The target was a DUF7768 domain-containing protein from Actinomycetes.

Target sequence: MKTRKPQWFEPDIQARLDATERARVVYICSPYSGDTRRNTHLASCYARHALEEGYTPIASHLLLPQFMDEETEREKALTQATILLSLCDEIWIFGHLTEGMVAEWKAALALGIEVRTFATFNTVAPDGHEIVGIQETTPPANGFVPCEGCEECQGGEAK

Starting binder sequence: SSFEAAKEKLVEQYGVEEDKLKDTDDMGDALKELFPFYDILFESAKEDGPEMQEKVIDFFLFN

Computed backbone of the complex, before any changes:
Amino acid sequence: MKTRKPQWFEPDIQARLDATERARVVYICSPYSGDTRRNTHLASCYARHALEEGYTPIASHLLLPQFMDEETEREKALTQATILLSLCDEIWIFGHLTEGMVAEWKAALALGIEVRTFATFNTVAPDGHEIVGIQETTPPANGFVPCEGCEECQGGEAK
Amino acid sequence: SSFEAAKEKLVEQYGVEEDKLKDTDDMGDALKELFPFYDILFESAKEDGPEMQEKVIDFFLFN
């Protein structure tokens, strides 16, 4: 628990301070190594998704490369990423798991941080840029089907 | 005992047939089938020890 938030006279500053009380900060967990240009773009898409859902994203792959080399300084980068994760309310895991993402998932479990997972779907827009579809995944269970997208919940639409 | 707790959860919540959960190998097979990420995460957790393995199992079964 941090110190109390200060009170201000200016309404726009007060509104921004009030927002900190409702904020949920989420750690963006996604691939980086390999095609780092593409993975950086994808990380920005995932962070944008979190922002549009009303969350405050932290994406280590958009931050740490600004001042360090995540490959040649890998252990330092992993430590910094873990520290950033420790400041978050949730970890959001996108796409397939890499070794680094598995380490971050385990760290989240050790820290007691809420974990959410997302499937990704890539398409190409008419102008050639990549568009990323994002869908939160839930664990399947025998007989369990998410209401959204099932025929019965859609009023008979088969999709 | 932790086997029994996990077995009970798999049967009651996830509908796994009780007679298909005879040992820990069957348990692992059921978890891998139900939860796509289980195998990679649990295999990694073996390097950390039984406490992390338990956290992985608890995440998939009890969250």

All structures and outcomes described here were computational predictions, and none was tested experimentally.

## Step 1: Leu34 and Phe60

The binder edits Leu34→Val and Phe60→Met together scored below the starting design, which remained the baseline. Phe60, on helix 4, had rested against target Trp105, while Leu34 had only grazed target Pro140 and Asn142. The variant could not be placed reliably on the target. A flexible methionine may have replaced ring-to-ring packing poorly, although its effect could not be separated from that of the valine.

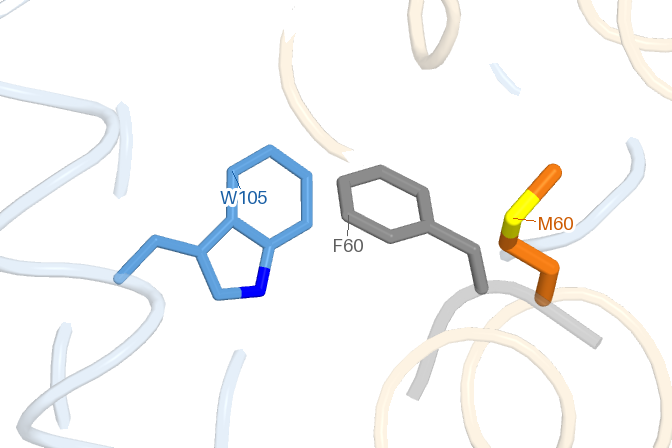
Binder edit Phe60→Met beside target Trp105, with the old side chain in gray, the new one in orange and the target in blue. The close-ups each come from a single predicted structure, whose polar contacts are dashed; the description keeps to bonds found in a majority of the models.

## Step 2: Leu41 and Phe59

With Leu41→Val and Phe59→Leu, the design was predicted to bind far worse. Leu41, on helix 3, had contacted target Trp105, and Phe59, on helix 4, had covered target Trp105, Leu109 and Val115. No dependable binding mode emerged, and the pair was dropped. Both replacements were hydrophobic but smaller, suggesting that this patch required sufficient volume as well as nonpolar character.

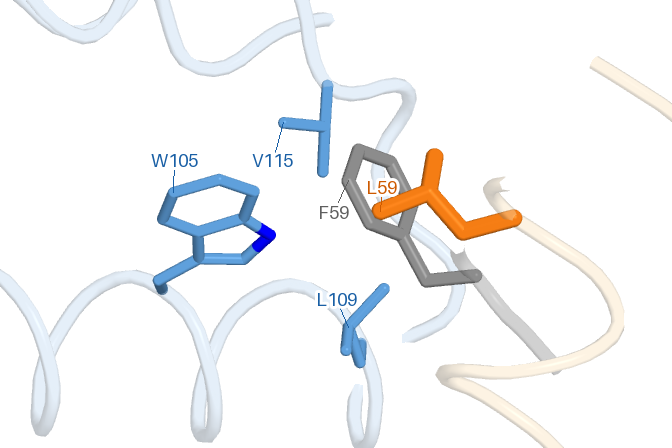
Binder edit Phe59→Leu with target Trp105, Leu109 and Val115.

## Step 3: Phe37, Ser44 and Lys55

The combination of Phe37→His, Ser44→Trp and Lys55→Trp was predicted to be very harmful and was discarded. Phe37 had lain against target Leu97 and Trp105, Ser44 had hydrogen-bonded to target Lys106, and Lys55 had met target Leu109 and Ala110. The variant's placement was uncertain. Loss of the serine hydroxyl or crowding by the tryptophans could have contributed.

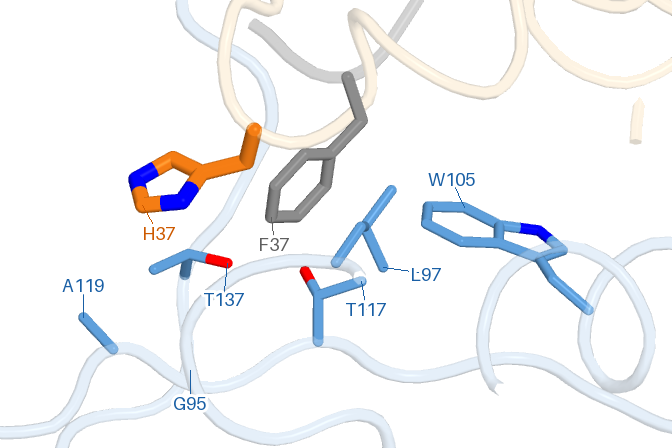
Binder edit Phe37→His, overlaid on the earlier pose, with target Gly95, Leu97, Trp105, Thr117, Ala119 and Thr137.

## Step 4: Ala45 and Phe60

A variant carrying Ala45→Leu and Phe60→Leu scored below the baseline and was not kept. Leu45 only brushed target Lys106, as alanine had, and Leu60 still reached target Trp105. The binder shifted, however: its Tyr38 gained packing against target Trp105 and Pro140, while its Phe37 lost Trp105 and its Ser44 ceased to pack against Lys106. These mixed changes offered no single explanation.

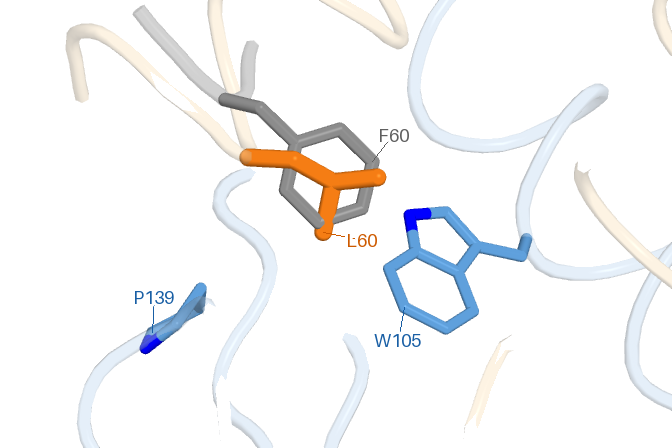
Binder edit Phe60→Leu with target Trp105 and Pro139.

## Step 5: Leu41 and Phe59

Pairing Leu41→Ile with Phe59→Leu gave a design predicted to bind much worse, so the baseline stood. The original side chains had shared target Trp105, whereas the variant found no well-defined position. Isoleucine preserved the volume of leucine, so either its branching near the backbone or the loss of the Phe59 ring, both features shared with step 2, may have been responsible.

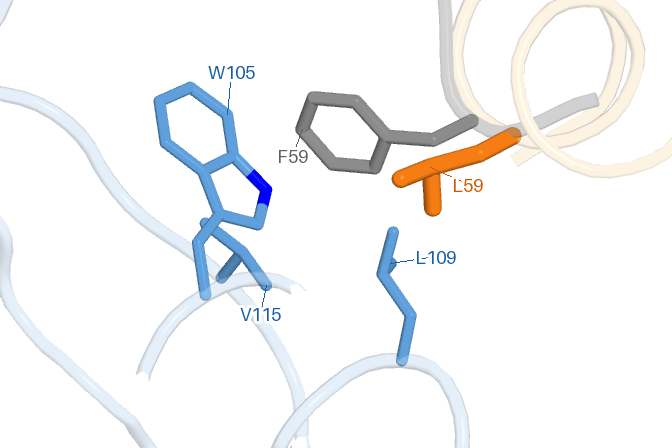
Binder edit Phe59→Leu, overlaid on the earlier pose, with target Trp105, Leu109 and Val115.

## Step 6: Gln13 and Lys55

The edits Gln13→Asn and Lys55→Leu were jointly predicted to be helpful and formed the new baseline. Gln13, on helix 1, had made no lasting contact, but Asn13 hydrogen-bonded to the backbone of target Asn142. Leu55 gave up target Ala110 and kept target Leu109, a plausible partner for a nonpolar side chain.

The binder also moved. Its Tyr14 reached target Gly143, its Phe59 exchanged target Leu109 for Thr138, and its Asn63 hydrogen-bonded to the backbone of target Pro139. Closer engagement of this target loop may have explained the gain, but neither edit could be credited alone.

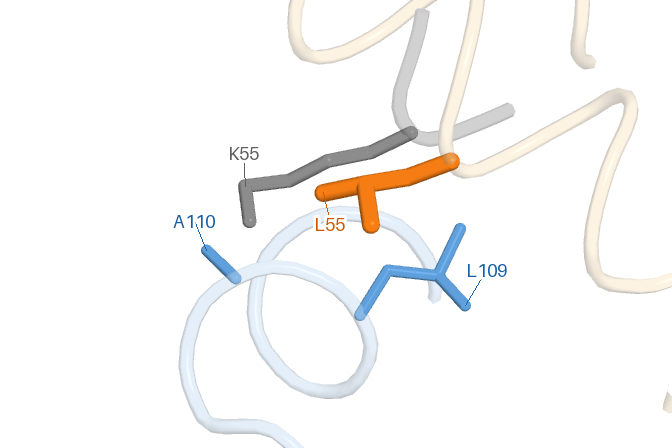
Binder edit Lys55→Leu with target Leu109 and Ala110.

## Step 7: Phe37 and Met52

The design with Phe37→Leu and Met52→Trp scored far below the new baseline and was set aside. Phe37 had contacted target Leu97 and Trp105, and Met52 had lain along target Lys106 and Leu109. A rigid indole may have fitted poorly where methionine could bend against the target helix, although no trustworthy complex was available to confirm this.

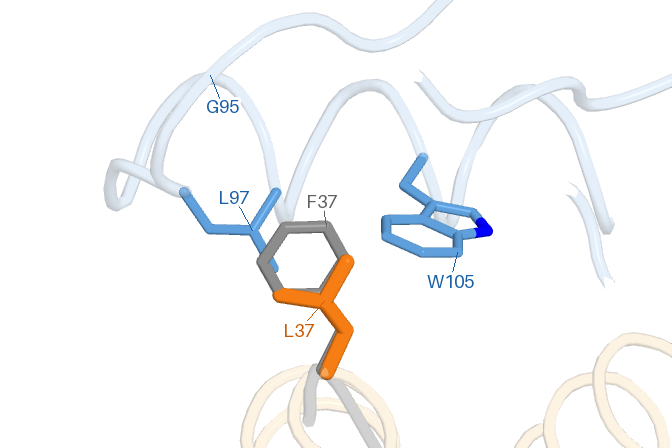
Binder edit Phe37→Leu, overlaid on the earlier pose, with target Gly95, Leu97 and Trp105.

## Step 8: Tyr14 and Phe59

Introducing Tyr14→His and Phe59→Tyr was predicted to be harmful, and neither was retained. His14 lacked the packing that Tyr14 had made with target Gly143 and Phe144. Tyr59 kept target Trp105 and Val115 but traded Thr138 and Pro139 for Leu109. In the shifted complex, binder Asn63 also lost its hydrogen bond to Pro139, so withdrawal from the target loop was a likely cause.

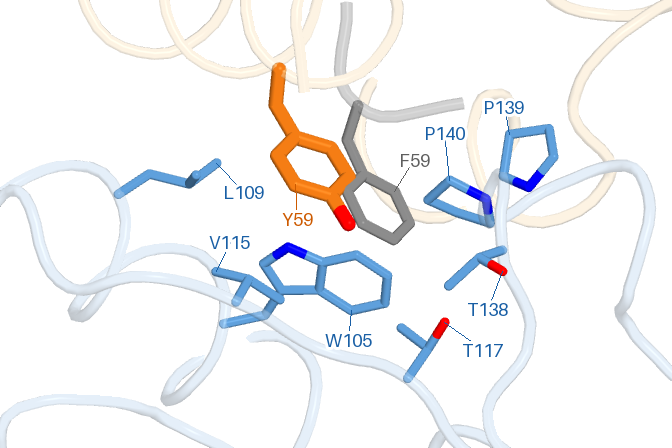
Binder edit Phe59→Tyr with target Trp105, Leu109, Val115, Thr117, Thr138, Pro139 and Pro140.

## Step 9: Phe37 and Ile40

After Phe37→Leu and Ile40→Phe, the design was predicted to bind worse, leaving the baseline unchanged. Phe40 spread across target Leu97, Thr98, Glu99 and Val102, a surface that Ile40 had only skimmed. However, Leu37 made merely glancing contacts, and the repositioned binder lost the packing of Ser44 against target Lys106 and the bond from Asn63 to target Pro139. The local gain apparently did not offset the losses elsewhere.

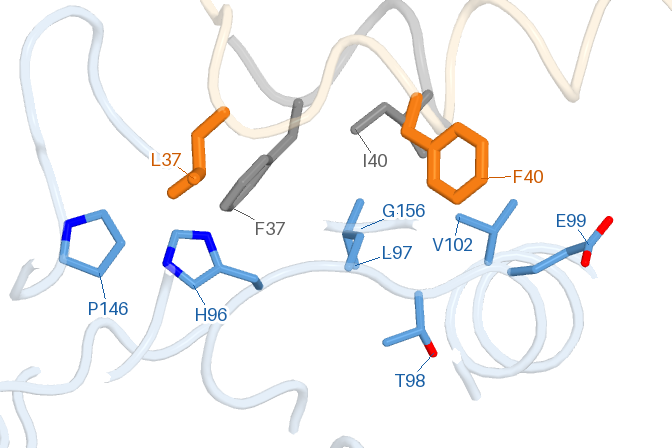
Binder edits Ile40→Phe and Phe37→Leu, with the old binder overlaid on the new pose, near target residues including Leu97, Thr98, Glu99 and Val102.

## Step 10: Ile40 and Asp48

Together, Ile40→Glu and Asp48→Asn scored far below the baseline and were rejected. Asp48 had formed a salt bridge with target Lys106, which a neutral amide could not reproduce. The glutamate also put a charge at a position bordering the nonpolar target residues Leu97 and Val102. Either change could have accounted for the lack of a reliable binding mode.

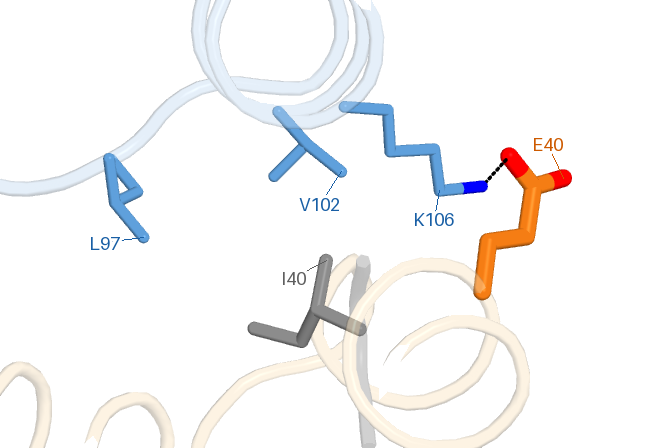
Binder edit Ile40→Glu with target Leu97, Val102 and Lys106.

## Step 11: Lys9 and Asp48

The pair Lys9→Leu and Asp48→Gln was predicted to be strongly harmful and was not adopted. Leucine could not supply the hydrogen bond from Lys9 to the backbone of target Ala141, and glutamine lacked the charge that had paired with target Lys106. The complex was again poorly defined. This second result with a neutral residue at binder position 48 suggested that the salt bridge mattered, without isolating it.

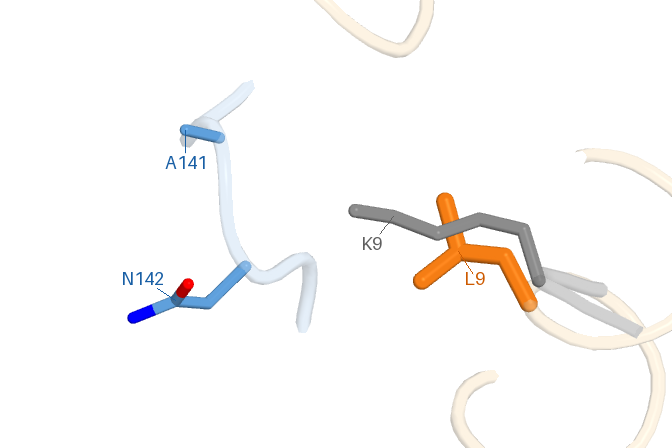
Binder edit Lys9→Leu, overlaid on the earlier pose, with target Ala141 and Asn142.

## Step 12: Lys9 and Gly28

With Lys9→Arg and Gly28→Ile, the design was predicted to bind far better and became the baseline. Neither new residue touched the target consistently, and the bond from Lys9 to target Ala141 disappeared. As the binder resettled, its Tyr14 met target Asn142, its Phe35 moved from target Pro139 to Pro140, and its Leu34 formed a backbone-to-backbone hydrogen bond with target Gly143.

Contacts at the edited positions did not explain the improvement. Replacing a flexible glycine might have steadied binder helix 2, but this remained conjecture.

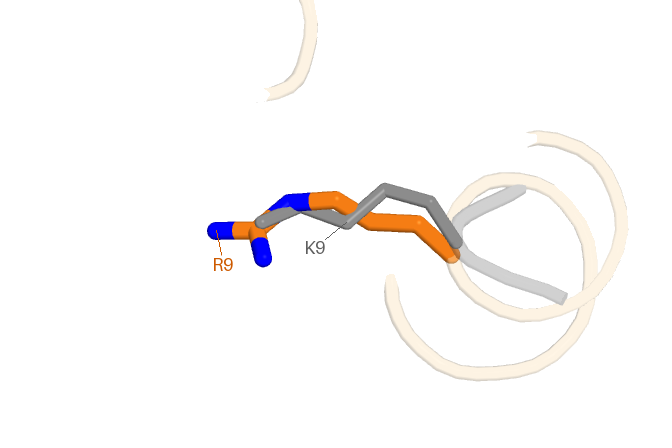
Binder edit Lys9→Arg, with the old binder overlaid on the new pose and no target residue near enough to be drawn.

## Step 13: Leu34, Ser44 and Met52

The variant combining Leu34→Glu, Ser44→Ala and Met52→Asp scored far below the baseline and was abandoned. Leu34 had bonded through its backbone to target Gly143, while Ser44 and Met52 had both engaged target Lys106. The variant had no convincing placement. Alanine removed a hydrogen-bonding hydroxyl, and aspartate, although complementary to lysine in charge, probably could not replace the packing of methionine.

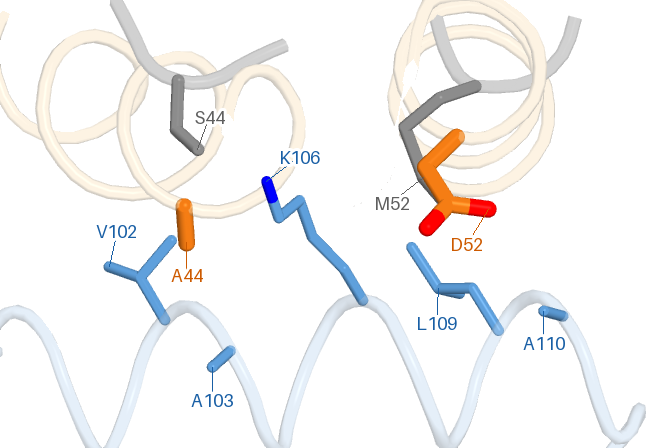
Binder edits Ser44→Ala and Met52→Asp, overlaid on the earlier pose, with target Val102, Ala103, Lys106, Leu109 and Ala110.

## Step 14: Gln53 and Leu55

Applying Gln53→Met and Leu55→Arg was predicted to be harmful, and the baseline was kept. Binder position 53 had no persistent target contact in either form. Arg55 packed against target Leu109 and Ala110 and added a hydrogen bond to the Leu109 backbone. Elsewhere, binder Tyr14 and Phe35 lost target Asn142, and binder Leu34 lost its bond to target Gly143, which may have outweighed the added contacts.

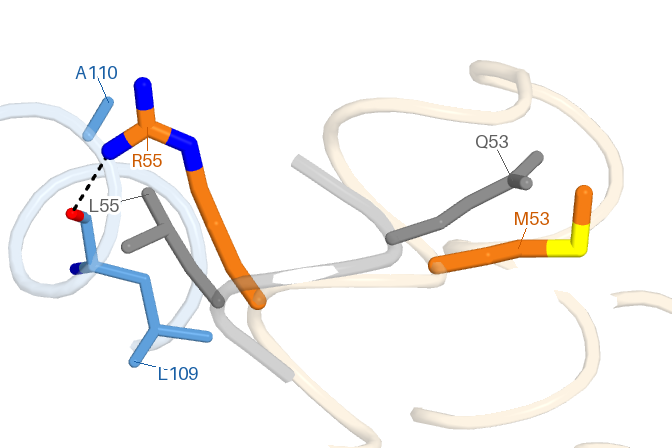
Binder edits Leu55→Arg and Gln53→Met with target Leu109 and Ala110.

## Step 15: Ser1, Phe37 and Ile40

The design carrying Ser1→Pro, Phe37→Glu and Ile40→Leu scored above the baseline and replaced it. Pro1, like serine, had no stable target contact. Phe37 had by then been resting on target Gly95, His96 and Pro146, whereas Glu37 only grazed target Leu97. Leu40 retained target Leu97, Thr98 and Val102 and added Glu99.

In the altered pose, binder Arg9, Tyr38 and Phe59 gained packing against target Asn142, Thr117 and Pro139, respectively, although the loop contacts acquired in step 12 were lost. The benefit may have come from this rearrangement and could not be assigned to one edit.

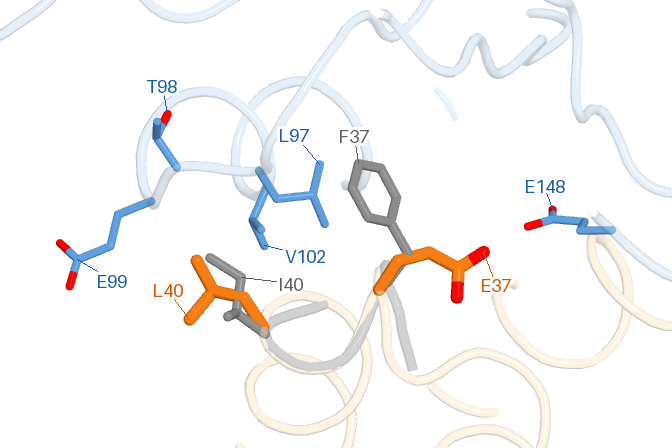
Binder edits Ile40→Leu and Phe37→Glu, with the old binder overlaid on the new pose, beside target Leu97, Thr98, Glu99, Val102 and Glu148.

## Step 16: Tyr38, Leu41 and Met52

Far worse binding was predicted for Tyr38→Asn, Leu41→Ile and Met52→Gln, which were not carried forward. Tyr38 had spanned target Leu97, Trp105 and Thr117, Leu41 had met target Val102 and Trp105, and Met52 had flanked target Lys106. The variant's position was unresolved. Removing an aromatic ring, altering the branching and adding polarity probably disrupted the central hydrophobic packing.

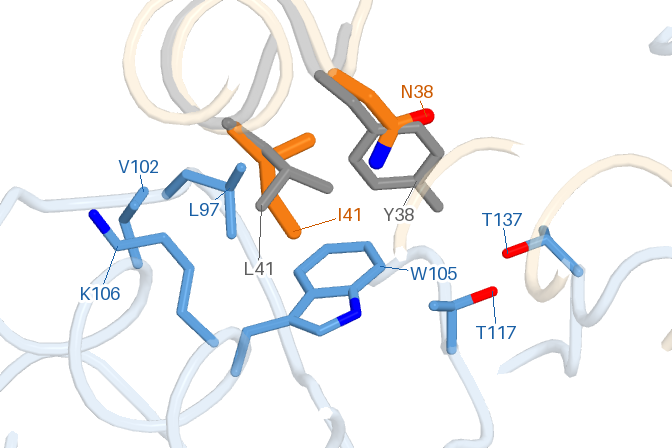
Binder edits Tyr38→Asn and Leu41→Ile, overlaid on the earlier pose, with target Leu97, Val102, Trp105, Lys106, Thr117 and Thr137.

## Step 17: Tyr14, Leu40 and Phe60

Taken together, Tyr14→Trp, Leu40→Ile and Phe60→Arg were predicted to be very harmful and were discarded. Tyr14 had only brushed target Phe144, Leu40 had covered the patch around target Leu97, and Phe60 had bridged target Trp105 and Pro139. No reliable complex was obtained. Because earlier baselines had accommodated Ile40, suspicion fell more on the charged arginine, though the tryptophan could not be excluded.

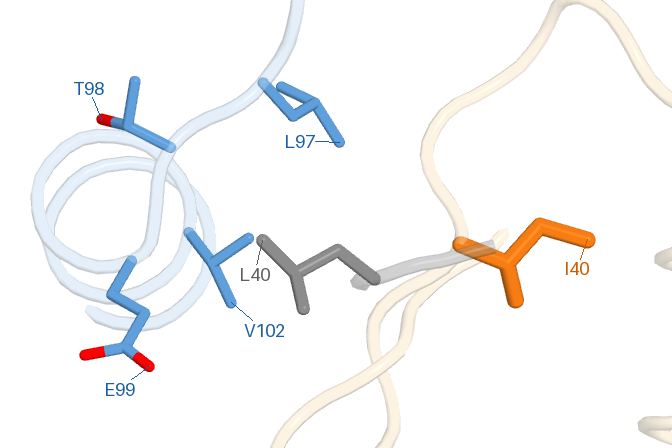
Binder edit Leu40→Ile, overlaid on the earlier pose, with target Leu97, Thr98, Glu99 and Val102.

## Step 18: Tyr14 and Phe60

A variant with Tyr14→Arg and Phe60→Glu scored far below the baseline and was not retained. It could not be positioned with any certainty. Tyr14 had been marginal at the interface, so loss of the Phe60 ring from target Trp105 and Pro139 seemed the likelier cause. Charges of both signs had now fared poorly there, although each was accompanied by an edit at binder position 14.

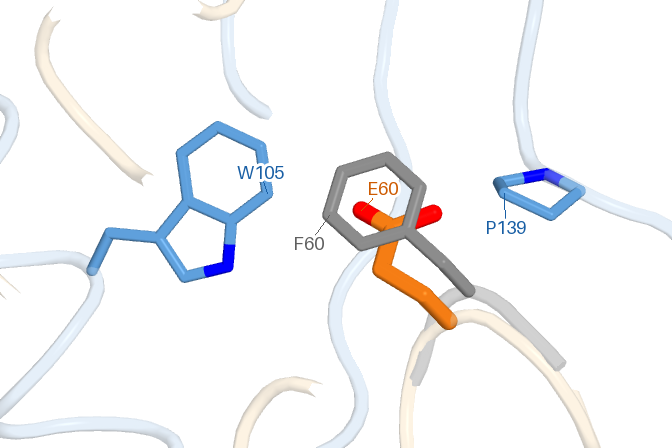
Binder edit Phe60→Glu, overlaid on the earlier pose, with target Trp105 and Pro139.

## The resulting design

The best design was that of step 15, which scored far above the start and had a confidently predicted interface. It carried Ser1→Pro, Lys9→Arg, Gln13→Asn, Gly28→Ile, Phe37→Glu, Ile40→Leu and Lys55→Leu.

Final binder sequence: PSFEAAKERLVENYGVEEDKLKDTDDMIDALKELFPEYDLLFESAKEDGPEMQELVIDFFLFN

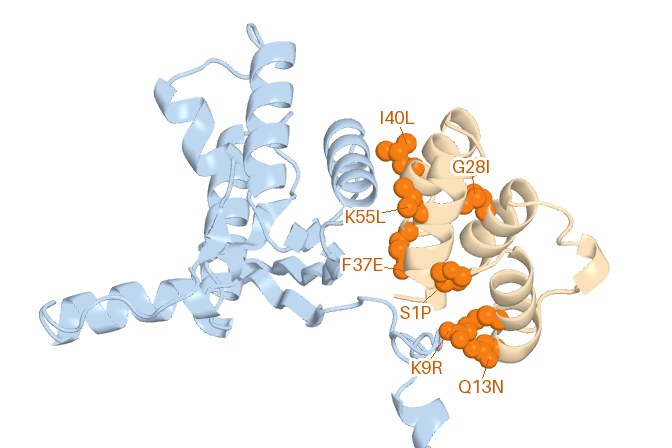
The whole final complex, with the target in pale blue, the binder in pale orange and side chains that differ from the start as orange spheres.

The predictions favored a hydrophobic cluster around target Trp105, built from aromatic rings at binder positions 38, 59 and 60 and leucine at 41. Binder Leu40 extended this surface toward target Leu97 and Val102, and binder Leu55 toward target Leu109. Target Lys106 was best served by a small hydrogen-bonding residue, an acid and a flexible nonpolar chain, supplied by binder Ser44, Asp48 and Met52. Binder Arg9 and Asn63 provided hydrogen bonds to the backbone of target Ala141 and Pro139, respectively.

Because edits always came in groups, preferences at single positions remained inferences. Within that limit, the predictions disfavored replacing binder Phe59 or Phe60, β-branching at position 41, neutralizing Asp48, and exchanging Ser44 or Met52. They favored designs that kept the packing around target Trp105 and the pairing with target Lys106 while also engaging the target loop from Thr138 to Gly143.